The target was the sugar-specific transcriptional regulator TrmB from Haloferacales, possibly a single domain of it.

Target sequence: MELNELLSECSSDGGKLVLMYLHRVGTATIDQLASVLDFQISKTYSVVSALEEKGLICKLEHTAQERYTLKQVSL

Starting nanobody, numbered sequentially along the chain: DVQLQASGGGSVQAGGSLRLSCVASQNLSSFIVLGWYRQVPGSQRERVALIVESVTEYAGSVEGRFTISRDNAKNSIYLQMNNLKPEDSAVYYCRAVSANEYWGQGTQVTVSS

Predicted structure:
């Protein structure tokens, strides 16, 4: 899924900020997202949960830390 | 070493406008998150606006009145503040984040009724 398509499926400004940040850096933890975007941890969990529910981001397998990345788009 | 220089503050009557500028000592493209914050004495610093690339988010109290923007050619971040209110009076700080976090020195905005 192209970045523009990911952004268009996200209705919140906070969600779009997370998507754009992950596009720039690749992966991040909840703590990293909260720190760089200056979100409260509860807001960060809420935003990430909503993005994951919509299938726009996914949790990386085989990591002890909850790292997230953009959904891989093409096959 | 990264330096952020904030300017453009001043005194204005309610309903007025101001434009804040923040000049970075290196290319803005080297930063990922850019923003403006404000603080009144005795209170915690409040997030006003963030921008990542083309995506923006605003505090509810300023949405529709303030606009964050960037000009990569001038290494500058701006905050256009319209329809100013006395409660907007504060020291405004710019923030830039890459591997590290950097802050400007602040610029005072004073809005009188």
């Amino acid at each position: 899924m192209e970045l523009n398509e990911l952004l268009s499926e996200c209705s919140s400004d906070g969600g779009k900020l997370v998507l754009m940040y992950l596009h720039r850096v690749g992966t991040a933890t909840i703590d990293q997202l909260a720190s760089v975007l200056d979100f409260q941890i509860s807001k960060t969990y809420s935003v990430v949960s909503a993005l994951e529910e919509k299938g726009l981001i996914c949790k990386l397998e085989h990591t002890a830390q909850e790292r997230y990345t953009l959904k891989q788009v093409s096959l | 070493d990264v330096q952020l220089q904030a300017s453009g503050g001043g005194s204005v009557q309610a309903g007025g406008s101001l434009r804040l500028s923040c000049v970075a000592s290196q290319n803005l493209s080297s930063f990922i998150v850019l923003g403006w914050y404000r603080q009144v004495p005795g209170s915690q610093r409040e997030r006003v606006a963030l921008i990542v690339e083309s995506v923006t988010e605003y505090a509810g109290s300023v949405e529709g009145r303030f606009t964050i923007s960037r000009d990569n050619a001038k290494n500058s971040i701006y905050l256009q503040m319209n329809n100013l209110k006395p409660e907007d009076s504060a020291v405004y700080y710019c923030r830039a984040v890459s591997a590290n976090e950097y802050w400007g020195q602040g610029t005072q905005v004073t809005v009188s009724s």

Every structure and binding outcome here was computed, and none was measured.

Trial 1 made the nanobody edits V33I and R95E, and predicted binding was greatly reduced. V33 in CDR1 had rested against target Y21, V36 and L37, while R95 in CDR3 had hydrogen-bonded to the backbone of target S35 and V36. The variant could not be placed reliably. Glutamate cannot donate those bonds, and isoleucine may have crowded the site, but the two effects were not separable.

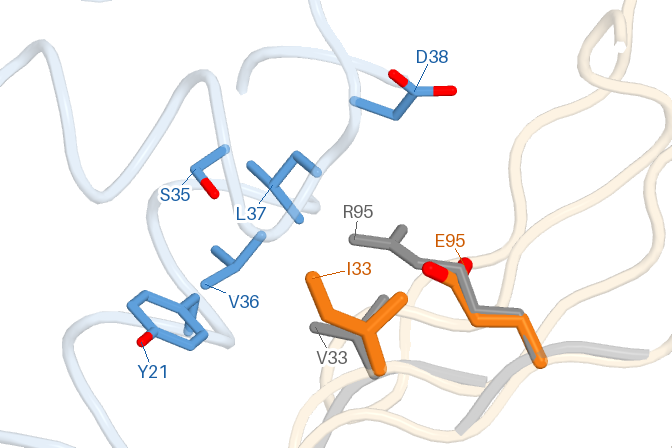
V33I and R95E laid onto the earlier pose near target Y21, S35, V36, L37 and D38, with old side chains gray, new ones orange and target residues blue. In every panel, a dashed line is a polar contact in that particular model; a bond that most other predictions lack is treated as absent in the text.

Trial 2 paired I32T with E53F and scored far below the starting design. I32 in CDR1 had packed against target Y21 and R24, and E53 in CDR2 had lain against target M20 and formed a salt bridge with R24. No dependable binding mode emerged. Less nonpolar surface at 32 and the missing charge at 53 could each have contributed.

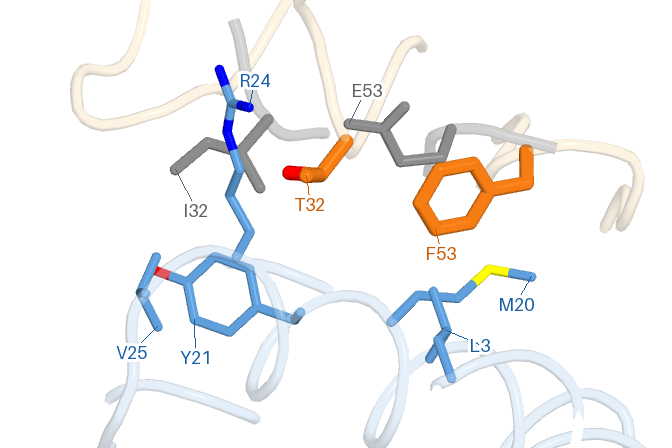
I32T and E53F beside target M20, Y21, R24 and V25.

In trial 3, F31L and V55I together improved predicted binding and were carried into the working design. Position 31 in CDR1 only grazed target R24 with either side chain. I55 in CDR2 met target K16, L17 and M20, as valine had. Its extra carbon may have filled that largely nonpolar helical surface better, although neither edit was tested alone.

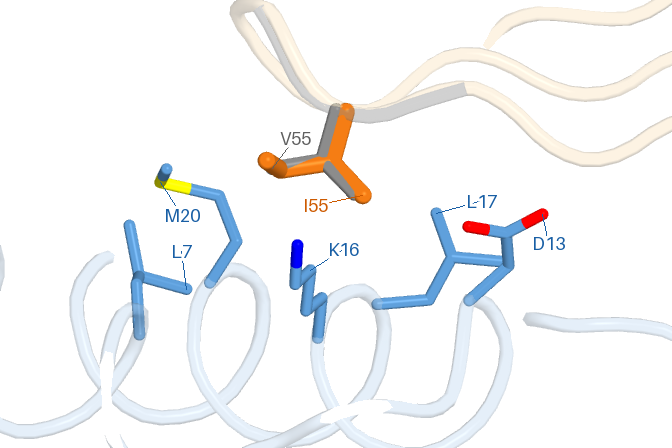
V55I among target L7, D13, K16, L17 and M20.

Trial 4 tested V33S, which was expected to hurt binding severely. Valine had nestled against target Y21, V36 and L37, and with serine the complex had no trustworthy pose. A small polar side chain probably left this hydrophobic patch poorly covered.

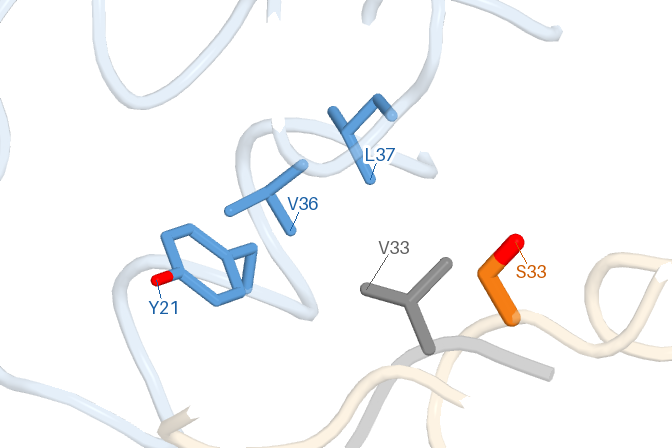
V33S facing target Y21, V36 and L37.

Trial 5 put V33W at the same position and also fell far below the working design in silico. Again the model settled on no clear arrangement. Tryptophan is hydrophobic but probably too bulky for the space by target Y21, V36 and L37. With the serine result, this suggested that both size and character mattered.

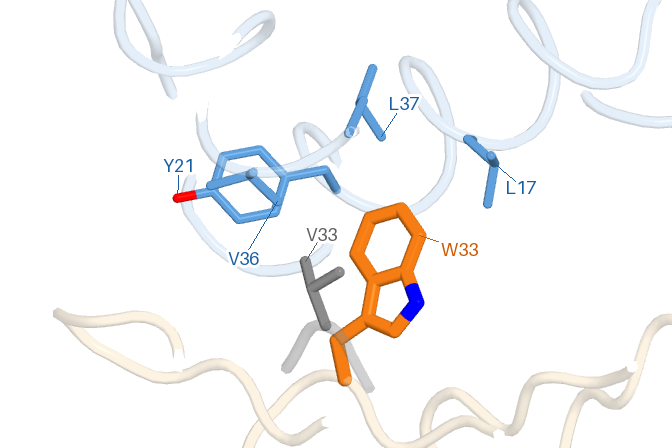
V33W next to target L17, Y21, V36 and L37.

Trial 6 combined V33Y with E57S, and predicted binding dropped sharply. E57 in CDR2 had touched target D13 and L17, hydrogen-bonded to the G14 backbone and formed a salt bridge with K43. The variant's placement was uncertain. Serine was likely too short to reach the lysine, though a large ring at 33 might have been enough to explain the loss.

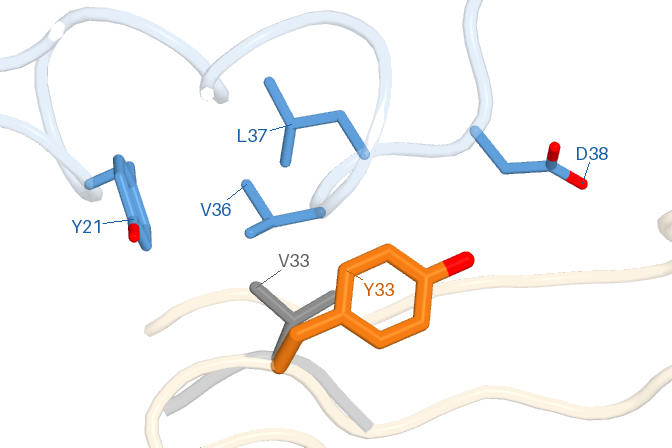
V33Y laid onto the earlier pose near target Y21, V36, L37 and D38.

Trial 7, with S29V and I55T, underperformed the working design in silico by a wide margin. Position 29 in CDR1 kept its hydrogen bond to target R24, which used the nanobody's backbone. T55 still met target K16 and L17 but no longer reached M20. That made the smaller, more polar threonine the likelier cause.

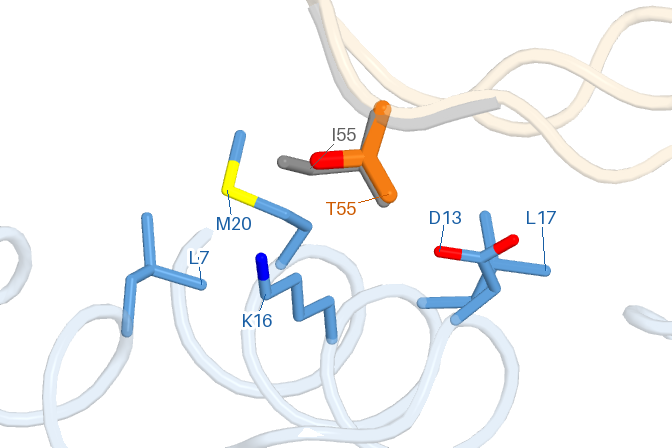
I55T beside target L7, D13, K16, L17 and M20.

Trial 8 introduced L31Y and E53M, and the variant scored far below the working design. L31 had only brushed target R24, whereas E53 had paired with its charge and packed against target M20. No convincing pose remained. As in trial 2, an uncharged residue had replaced E53, which pointed toward the salt bridge, but both trials included a second edit.

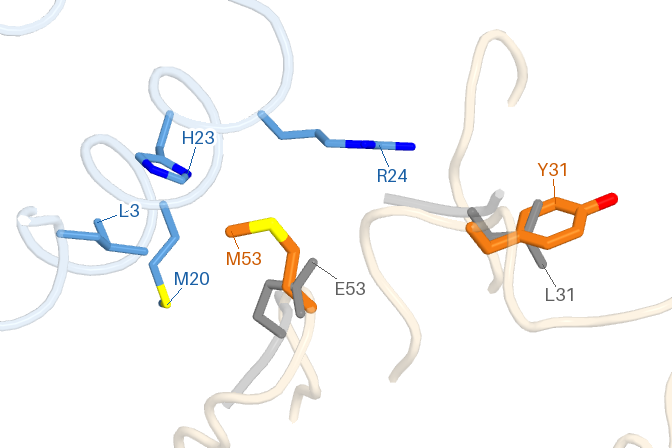
E53M and L31Y near target L3, M20, H23 and R24.

Trial 9 brought in I32L and E57L, which reduced predicted binding. L32 kept target Y21 and R24 and also touched V25. L57 packed against target D13, L17 and F39, but lost the bond to G14 and the salt bridge to K43. The added nonpolar contact may not have compensated for leaving the lysine without a polar partner.

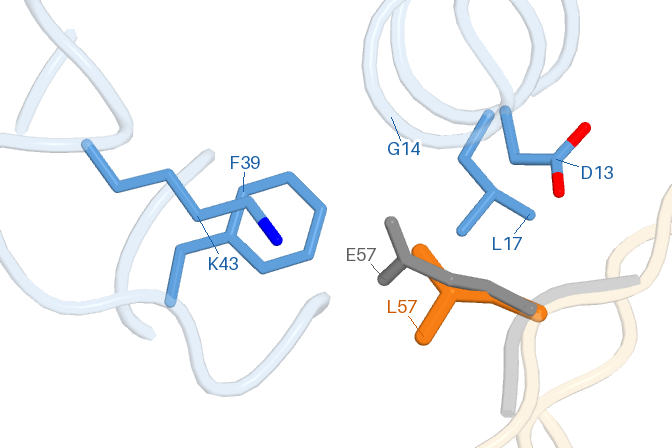
E57L among target D13, G14, L17, F39 and K43.

In trial 10, I32M with T56K was expected to hurt binding substantially. M32 retained target Y21 and R24 and added V25, while position 56 in CDR2 stayed at the fringe of target D13 before and after. These contacts did not explain the drop.

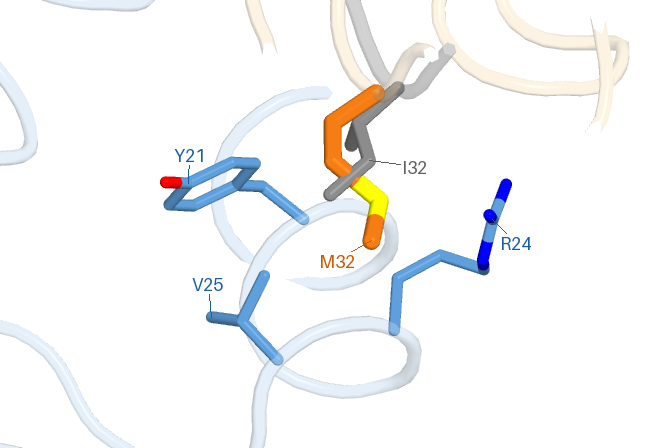
I32M against target Y21, R24 and V25.

Trial 11 made the single edit E57Y, which outperformed the working design in silico and was kept. Tyrosine packed against target D13, G14, L17 and F39, and a hydrogen bond to K43 replaced the salt bridge. The ring plausibly supplied broad packing while the hydroxyl kept the polar link that leucine had lacked. Removing a negative charge beside target D13 may also have helped. Elsewhere, nanobody L50 gained contact with target L17, and framework R47 no longer sat near the like charge of target K43.

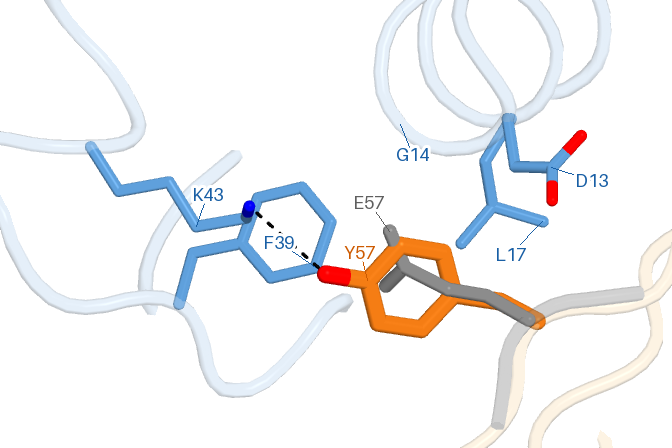
E57Y among target D13, G14, L17, F39 and K43.

Trial 12 tried I32V and E53D, leaving predicted binding essentially unchanged, and neither was adopted. V32 touched target Y21, R24 and V25, as I32 by then did. D53 preserved both the packing on target M20 and R24 and the salt bridge. Shorter side chains seemed acceptable here when they kept the same chemistry.

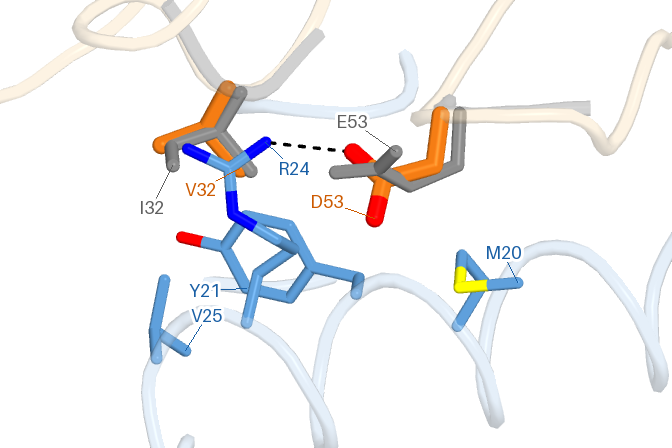
I32V and E53D beside target M20, Y21, R24 and V25.

Trial 13 joined L50I to R95S and scored far below the working design. I50 in CDR2 kept leucine's contacts with target L17 and L37. S95, however, lost the hydrogen bonds to the backbone of target S35 and V36 and held no stable contact, and nanobody V33 slipped off target L37. Arginine's long reach and hydrogen-bond donors were probably important, consistent with trial 1, though an effect of L50I could not be excluded.

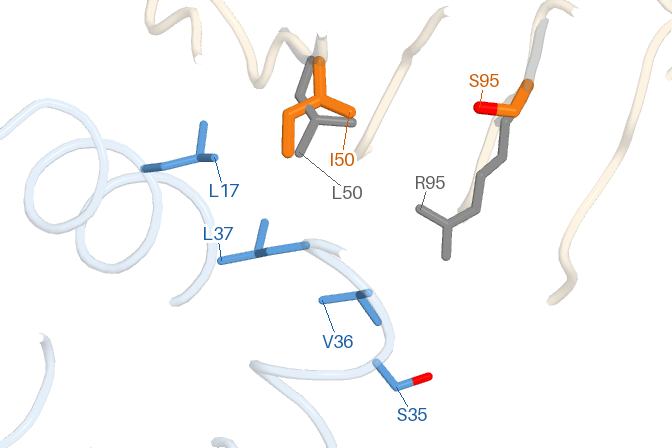
L50I and R95S near target L17, S35, V36 and L37.

Trial 14 changed CDR2 with V52I and S54Y. Predicted binding improved, and both edits entered the working design. I52 kept target L17 and M20 and extended to Y21. Where S54 had scarcely reached target M20, Y54 packed against L7 and M20 and hydrogen-bonded to N4. Nanobody V33 lost its contact with target L37, but the wider coverage apparently outweighed that. The gain could not be divided between the edits.

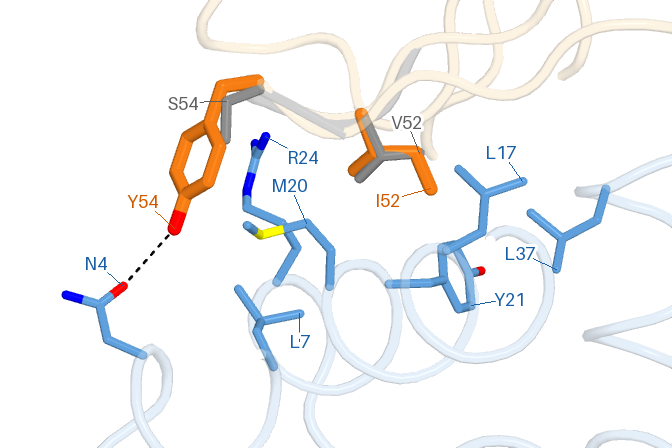
V52I and S54Y against target N4, L7, L17, M20 and Y21.

With S29Y and Y54W, trial 15 scored about level with the working design, which stayed as it was. Y29 maintained the backbone bond to target R24. W54 packed on target L7 and M20 but gave up the bond to N4, suggesting that aromatic packing mattered more here than that particular bond.

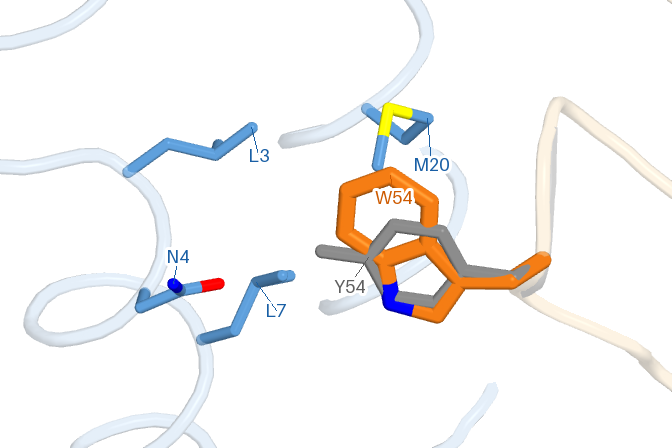
Y54W beside target L3, N4, L7 and M20.

Trial 16 tested S29L alone. It was expected neither to help nor to hurt appreciably and was not kept. Leucine made the same backbone hydrogen bond to target R24 as serine, so the side chain appeared to matter little. This also supported I55T as the main problem in trial 7.

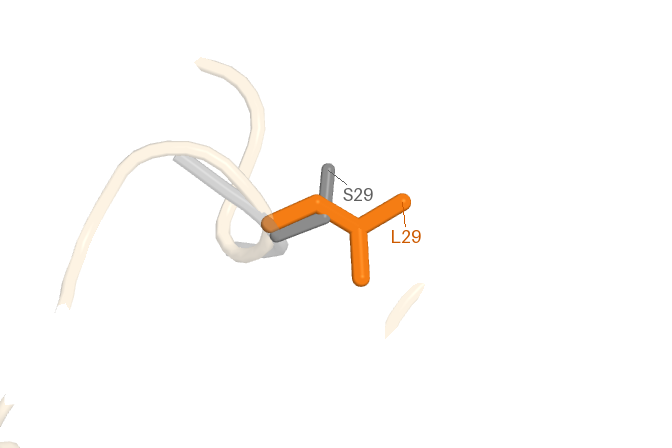
S29L, with no target residue near enough to be drawn.

The best design was the one from trial 14, carrying F31L, V52I, S54Y, V55I and E57Y. It scored far above the starting nanobody in silico, with a confidently predicted interface.

Final sequence: DVQLQASGGGSVQAGGSLRLSCVASQNLSSLIVLGWYRQVPGSQRERVALIIEYITYYAGSVEGRFTISRDNAKNSIYLQMNNLKPEDSAVYYCRAVSANEYWGQGTQVTVSS

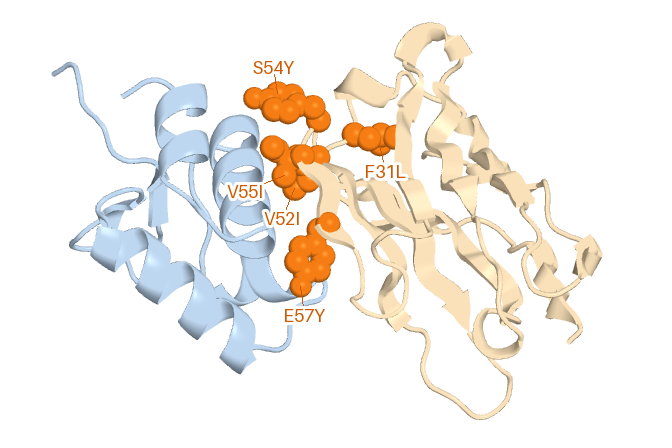
The final complex, with the target pale blue, the nanobody pale orange and side chains that differ from the start as orange spheres.

The predictions favored a binder whose CDR2 covered the target's helical surface around L7, L17, M20 and Y21. That meant aliphatic side chains at nanobody positions 50, 52 and 55 and an aromatic one at 54. At 57 they favored tyrosine, which combined packing with a hydrogen bond to target K43. In CDR1, they favored a compact valine at 33 against target Y21 and V36, and isoleucine or valine at 32, while position 29 tolerated varied side chains.

The preferred polar anchors were an acidic residue at nanobody position 53 for target R24 and arginine at 95 for the backbone of target S35 and V36. Framework Y37 and R47 also met the target's D38–F39 loop, and CDR3 V97 touched target V36, but these were never varied. The clearest changes to avoid were a small polar or bulky aromatic residue at 33. On the weaker evidence of paired edits, the predictions also disfavored losing the acid at 53 or the arginine at 95, threonine at 55, and a side chain at 57 unable to bond with target K43.